Engineer: How does a nanobody grip helices that mix greasy side chains with charged ones? Our target is RNA polymerase subunit sigma-24 from Dyadobacter, possibly a single domain.

Target: MEFPNRQILHRITEGDKAAFSQLCGYFHIPAFKLCAVVLKDEQEAELVIRNVFDKIWEERCDLETKDDFQSYLFASLKNQIFVQMRKYQDPVARQQYLDKMHVMSTR

Starting nanobody: QVQLVESGGGLVQSGDSLRLSCTASGRTSSILAMGWYRQAPGKRRELVADIYSDGSTIYADSVKGRFTISRDNTKDTVYLQMNSLKPEDTAVYYCNALDLSEFKVYWGKGTQVTVSS

Predicted starting complex, target first:
């Protein structure tokens, strides 16, 4: 069974917080593993995840227009990780992240 | 398309050690991370340790200094060395793997670890 389905996404667009909690719970672990690969810090990974899902909730009215939620989430996480790395202004760490994301983004 | 098989769980006394292992099979070429989560009765599944394709690791605060995750030369098998076990470590331990190509986590069936006082 594929998750999330259109019905769950529709409920979220209408403000269903329980459906949104289910979505967040389903994706938390893959999101954490992705963020932790780069950030190497549990608290920073959780912050990125929270920021990404807060934005998804804010923009929830557009969820049904996404071709594939997993791809949307993955792109959102990649962008927020990059934002987090710019905060530290470490050009070596940023370049290593860009190199890694180049390989991963062929998907 | 990835299967994970855990082994090494059991019943031990407080202060004892155990070593868990997990072997991945199937389409493993795009696995980015492997690791261990645990779930005690009535609690959420929680991180124990992860090891990433670059060899770096992360640990939950509750196990730092006591548990060590490692990988064999093939990178299809990971181990969790659990030292100085405490009753609060009692849980089902699940191996997991992040497959980047599908952005999906695969799970093993779990292995029980029980630590008596």
């Amino acid at each position: 069974m594929e998750f999330p389905n259109r019905q769950i996404l529709h409920r979220i667009t209408e403000g269903d917080k329980a459906a949104f909690s289910q979505l967040c719970g389903y994706f938390h672990i893959p999101a954490f593993k992705l963020c932790a690969v780069v950030l190497k810090d549990e608290q920073e990974a959780e912050l990125v995840i929270r920021n990404v899902f807060d934005k998804i909730w804010e923009e929830r009215c557009d969820l049904e227009t996404k071709d594939d939620f997993q791809s949307y989430l993955f792109a959102s996480l990649k962008n927020q990780i990059f934002v987090q790395m710019r905060k530290y202004q470490d050009p070596v760490a940023r370049q290593q992240y860009l190199d890694k994301m180049h390989v991963m983004s062929t998907r | 398309q990835v299967q994970l098989v855990e082994s090494g769980g059991g019943l031990v006394q407080s202060g004892d050690s155990l070593r868990l292992s997990c072997t991945a099979s199937g389409r493993t070429s795009s696995i980015l991370a492997m690791g261990w989560y645990r779930q005690a009765p009535g609690k959420r599944r929680e991180l124990v340790a992860d090891i990433y394709s670059d060899g770096s690791t992360i640990y939950a605060d509750s196990v730092k200094g006591r548990f060590t995750i490692s990988r064999d030369n093939t990178k299809d098998t990971v181990y969790l060395q659990m030292n100085s076990l405490k009753p609060e470590d009692t849980a089902v331990y699940y191996c997991n793997a992040l497959d980047l190509s599908e952005f999906k986590v695969y799970w093993g069936k779990g292995t029980q670890v029980t630590v008596s006082s």

Analyst: It has to cover nonpolar surface without stranding charges away from water. All structures and outcomes here are computed, not measured. Numbering runs sequentially along each chain, and the baseline is the best design so far.

Engineer: Take the binder's Ala33 to Ser. The alanine has no steady contact. True or false: predicted binding weakens?

Analyst: True. No reliable pose emerges, and the contacts don't explain why.

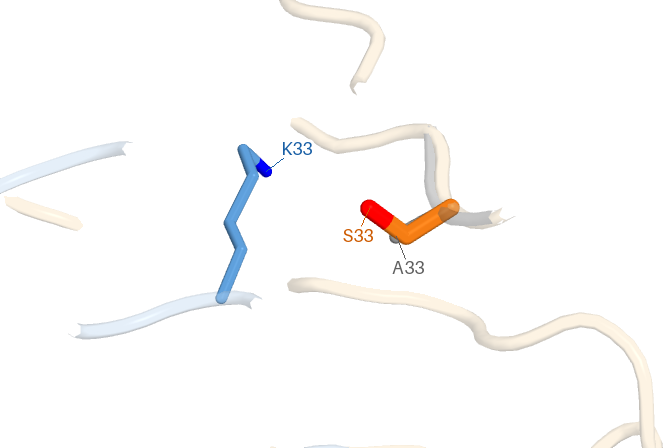
Ala33 to Ser overlaid on the baseline pose near target Lys33, with the old side chain gray, the new orange and target residues blue. Here and below, any dashes link polar atoms that lie close in one sampled model; a bond that most other predictions lack is treated as absent in the text.

Engineer: How would Ile58 to Val with Val105 to Pro fare? Ile58 touches target Asp41 and Glu42; Val105 touches target Ile29, Pro30 and Lys33.

Analyst: Likely far worse, with no dependable pose. Proline may distort CDR3, but neither substitution is isolated.

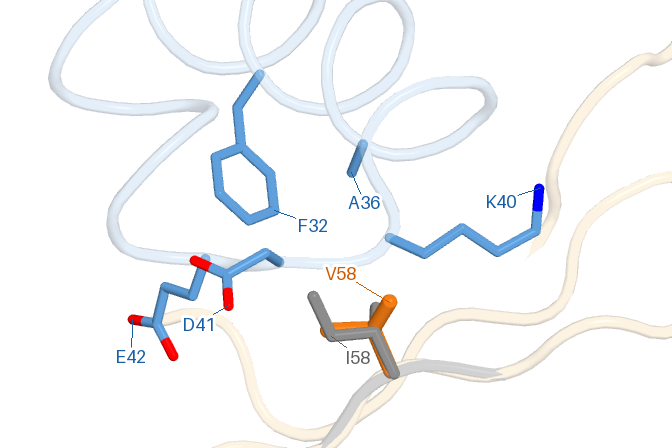
Ile58 to Val overlaid on the baseline pose near target Phe32, Asp41 and Glu42.

Engineer: What does Val105 to Ile alone do to that contact with Ile29, Pro30 and Lys33, and to predicted binding?

Analyst: Little. Isoleucine keeps those partners, and added contacts elsewhere with target Lys33 and Leu34 bring no clear benefit. Another branched hydrocarbon apparently serves equally well, so we keep valine.

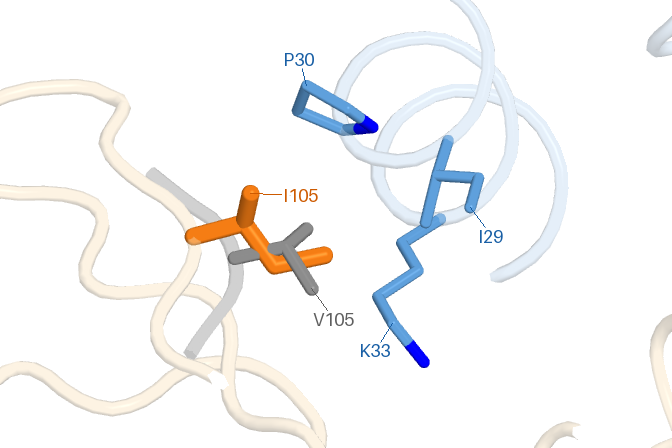
Val105 to Ile beside target Ile29, Pro30 and Lys33.

Engineer: Binder Asn96 hydrogen-bonds to target Lys33 and rests against it. Is binding lost with Asn96 to Glu?

Analyst: Yes, predicted binding declines sharply, and the pose becomes uncertain. Binder Asp50 already pairs with that lysine, so a second, longer acid may crowd it.

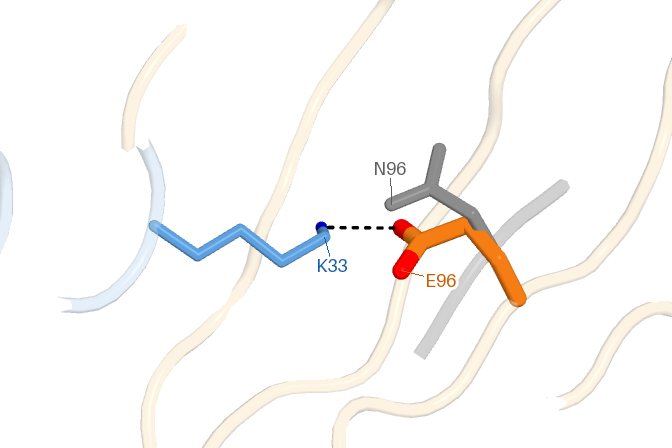
Asn96 to Glu beside target Lys33.

Engineer: Ser101 only grazes target Arg107. Does Ser101 to Tyr make a poorer binder?

Analyst: No, an equivalent one in the model. The ring lies against Arg107, perhaps too exposed to matter. Serine stays.

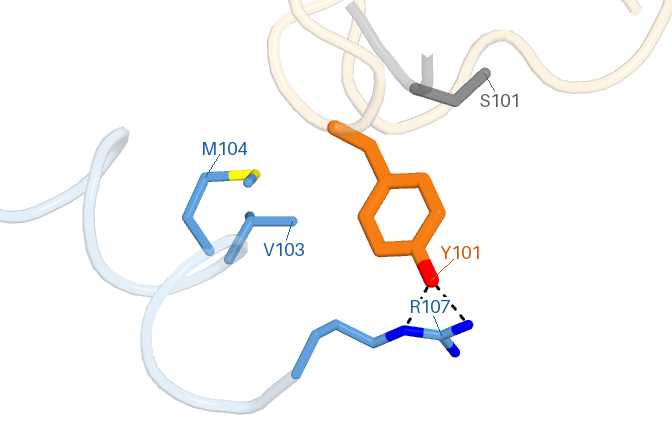
Ser101 to Tyr near target Met104 and Arg107.

Engineer: Gly35 makes no consistent contact. Is binding preserved with Gly35 to Ser?

Analyst: No, it's predicted to fall steeply, without a credible pose. There may be no room for a side chain.

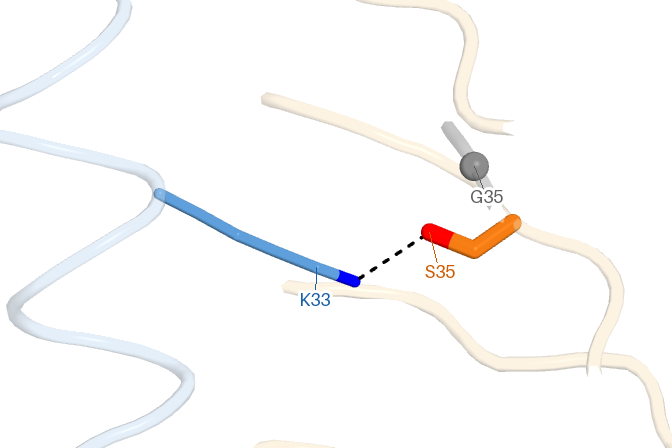
Gly35 to Ser near target Lys33.

Engineer: Ser56 sits against target Lys40. True or false: Ser56 to Ala binds less well?

Analyst: True, as predicted, and its placement is unclear. The hydroxyl may suit the lysine's polar surroundings.

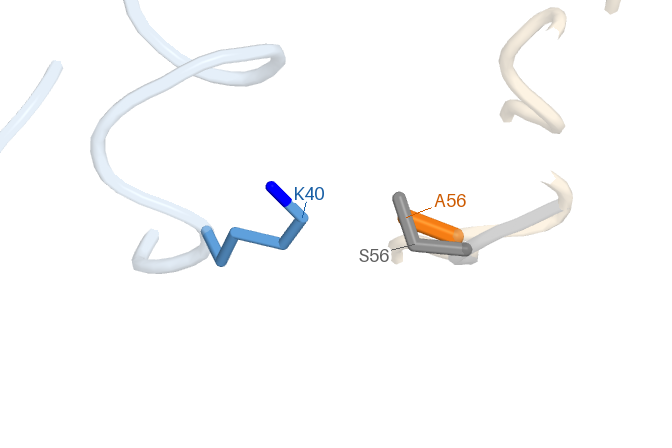
Ser56 to Ala overlaid on the baseline pose near target Lys40.

Engineer: Leu98 contacts target Pro30 and Lys33. How would Leu98 to Asp fare?

Analyst: Likely far worse, with no settled pose. Leucine probably covers the proline and the lysine's hydrocarbon stem, where a carboxylate would be costly to bury.

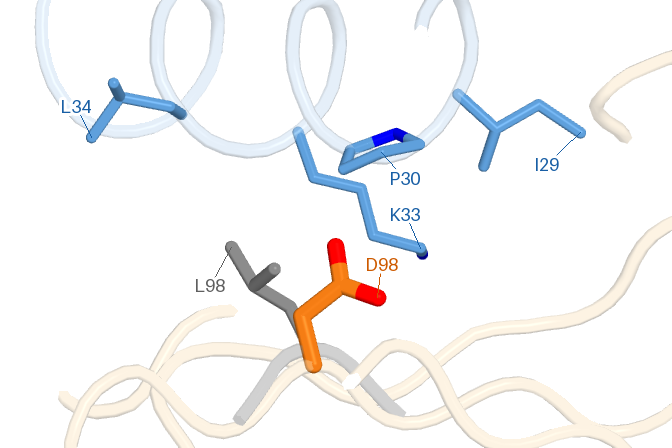
Leu98 to Asp overlaid on the baseline pose near target Pro30, Lys33 and Leu34.

Engineer: Now Ile58 to Val, beside target Asp41 and Glu42, with Glu102 to Tyr, where the glutamate brushes target Gln70. The predicted consequence?

Analyst: Decline. No trustworthy pose results. Both trials with Val58 suffer, but each includes another substitution, so valine's part is unresolved.

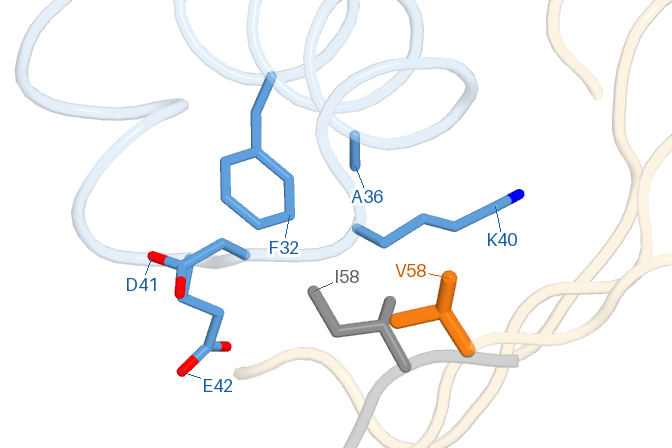
Ile58 to Val near target Phe32, Asp41 and Glu42.

Engineer: Phe103 nestles among target Pro30, Leu34, Leu73, Phe74 and Leu77. Is binding lost with Phe103 to Met?

Analyst: Yes, it's expected to decline, and the pose is doubtful. Flexible methionine presumably fills this hydrophobic pocket less well than a rigid ring.

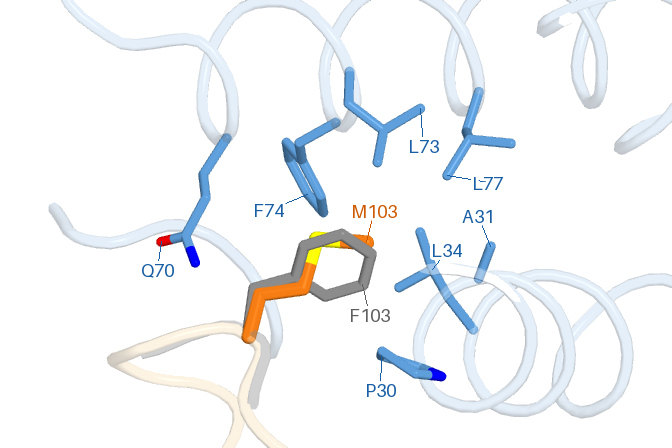
Phe103 to Met among target Pro30, Leu34, Leu73, Phe74 and Leu77.

Engineer: Tyr52 covers target Ala36 and Val37. Is the Tyr52 to Lys variant a poorer binder?

Analyst: Yes, computed to be poorer, with no firm placement. That nonpolar patch, flanked by target lysines, probably prefers a ring to another positive charge.

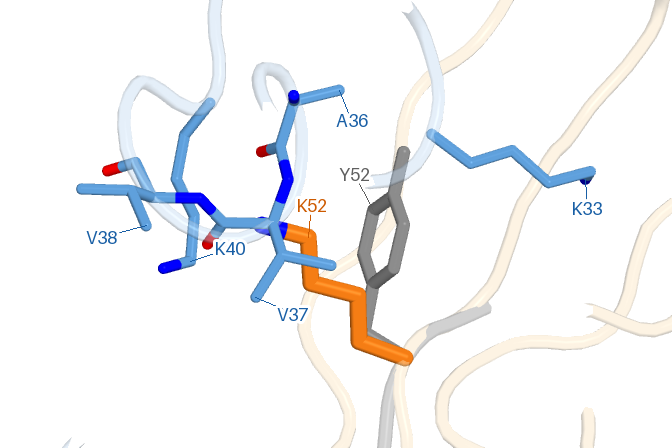
Tyr52 to Lys overlaid on the baseline pose near target Ala36, Val37 and Lys40.

Engineer: Back at target Asp41 and Glu42, is binding preserved with Ile58 to Leu?

Analyst: Preserved and improved, the model predicts. Leucine keeps Asp41 and trades Glu42 for target Phe32, while binder Phe103 gains target Gln70. Branching farther from the backbone may help it reach the aromatic ring. This becomes the baseline.

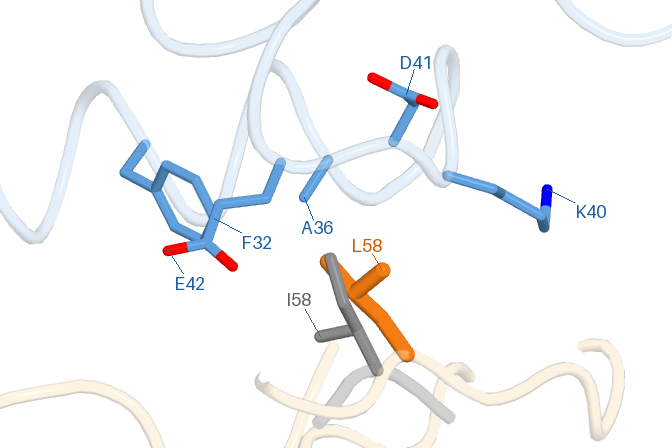
Ile58 to Leu near target Phe32, Asp41 and Glu42.

Engineer: Leu100 touches target Phe74 and Met104. True or false: Leu100 to Val weakens binding?

Analyst: False; predicted binding improves. Valine retains only Met104, and binder Asp54 loses a salt bridge to target Lys100, so the contacts don't explain the gain. We carry Val100 forward with Leu58.

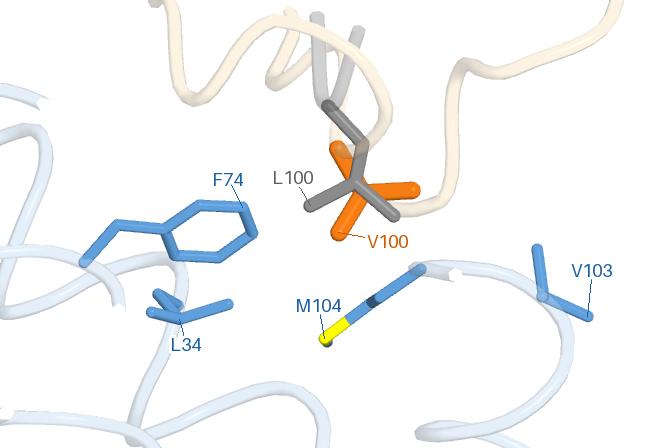
Leu100 to Val near target Phe74 and Met104.

Engineer: How would Leu58 to Tyr with Val105 to Ile fare? In this baseline, Leu58 meets target Phe32, and Val105 meets target Pro30 and Lys33.

Analyst: Likely worse. Tyr58 hydrogen-bonds to target Glu42 and Ile105 adds Ile29, but binder residues 58 and 47 both leave Phe32. Tyr52 and Asn96 also lose packing against target Lys40 and Lys33, respectively. Ile105 was neutral earlier, so suspicion falls on tyrosine, though the baseline has since changed.

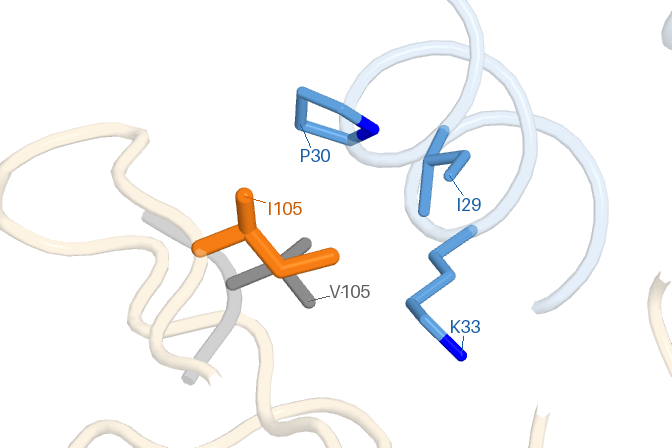
Val105 to Ile beside target Ile29, Pro30 and Lys33.

Engineer: Consider Ala33 to Tyr with Tyr52 to Leu. Ala33 now skims target Lys33 and Val37; Tyr52 covers target Ala36, Val37 and Lys40. The predicted effect, briefly?

Analyst: Steep decline. The pose shifts: Tyr33 contacts target Lys33, Leu34 and Val37, hydrogen-bonding to Leu34's backbone, while Leu52 meets target Lys100. Binder Leu32 leaves Val37, and Asp54 and Ser56 leave Lys40. Added bulk, the lost ring or both could be responsible.

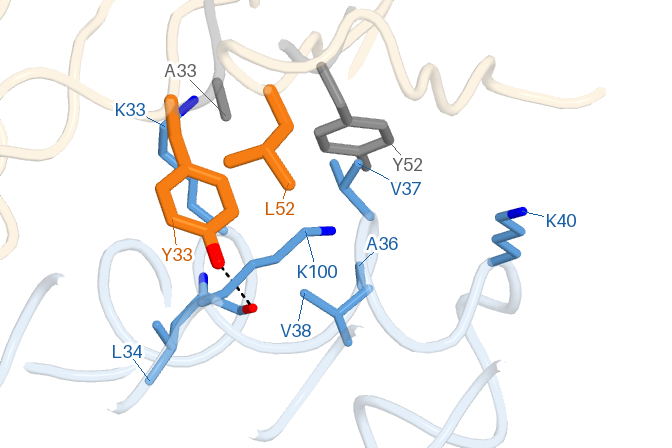
Ala33 to Tyr and Tyr52 to Leu near target Lys33, Val37, Lys40 and Lys100.

Engineer: Gly35 now lies just within reach of target Lys33. Is binding lost with Gly35 to Glu?

Analyst: Yes, heavily in the prediction, with no convincing pose. As with serine, lack of space seems likely, even for a complementary charge.

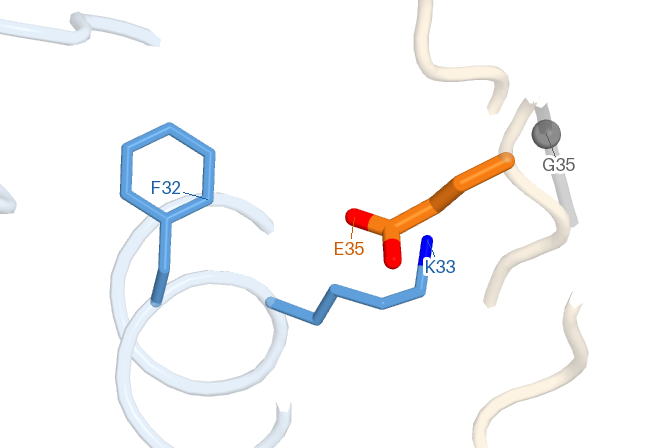
Gly35 to Glu overlaid on the baseline pose near target Phe32 and Lys33.

Engineer: Leu32 leans on target Val37, and Ala33 skims target Lys33 and Val37. Does Leu32 to Pro with Ala33 to Ser make a poorer binder?

Analyst: No, a better one is predicted. Pro32 keeps Val37, Ser33 hydrogen-bonds to Lys33, and binder Leu58 regains target Asp41. Ser33 alone hurt the starting design, so proline may shape CDR1 to position the hydroxyl. But proline is untested alone, and the intervening substitutions could matter. Both are kept.

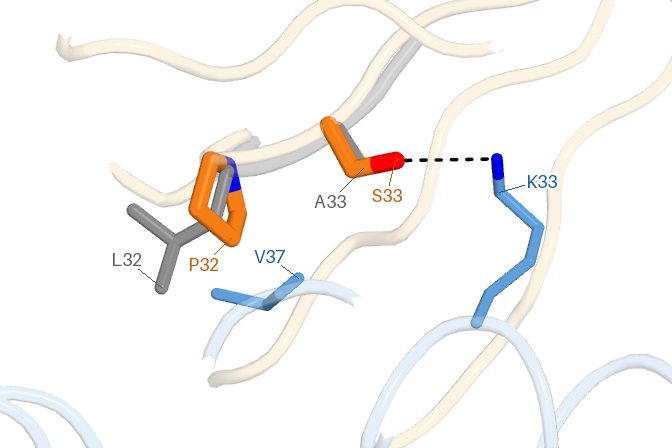
Leu32 to Pro and Ala33 to Ser beside target Lys33 and Val37.

Engineer: Which design comes out best?

Analyst: The one carrying Pro32, Ser33, Leu58 and Val100. It is predicted to bind far better than the start, with moderate confidence in its interface.

Final sequence: QVQLVESGGGLVQSGDSLRLSCTASGRTSSIPSMGWYRQAPGKRRELVADIYSDGSTLYADSVKGRFTISRDNTKDTVYLQMNSLKPEDTAVYYCNALDVSEFKVYWGKGTQVTVSS

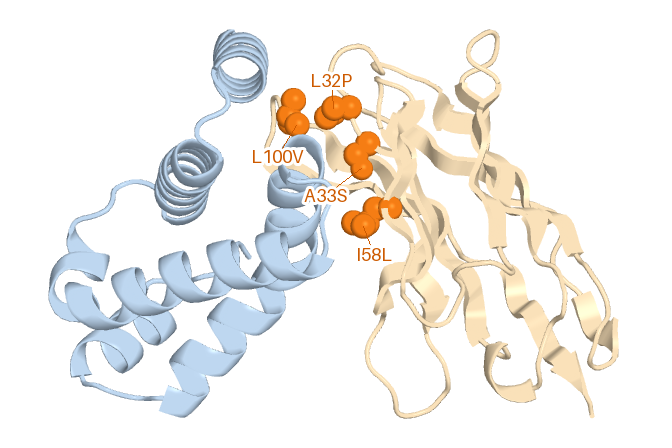
The final complex, with the target pale blue, the binder pale orange and substituted side chains as orange spheres.

Engineer: What does this target want from a binder?

Analyst: The predictions favor aromatic rings at binder 103, in the pocket around target Leu34 and Phe74, and at 52, over target Ala36 and Val37. They favor aliphatic side chains nearby: Leu58 on target Phe32, Leu98 along Lys33, Val100 on Met104, and valine or isoleucine at 105. Framework Tyr37, Leu47 and Trp107, all untested, cover target Ile29 and Phe32.

The target's lysines take polar partners in the model: Asp50, Asn96 and Ser33, alongside Pro32, for Lys33, and Asp54 and Ser56 for Lys40. The predictions argue for keeping Gly35 and avoiding acids at 96 or 98 and lysine at 52. Extra contacts alone are no sign of a better fit.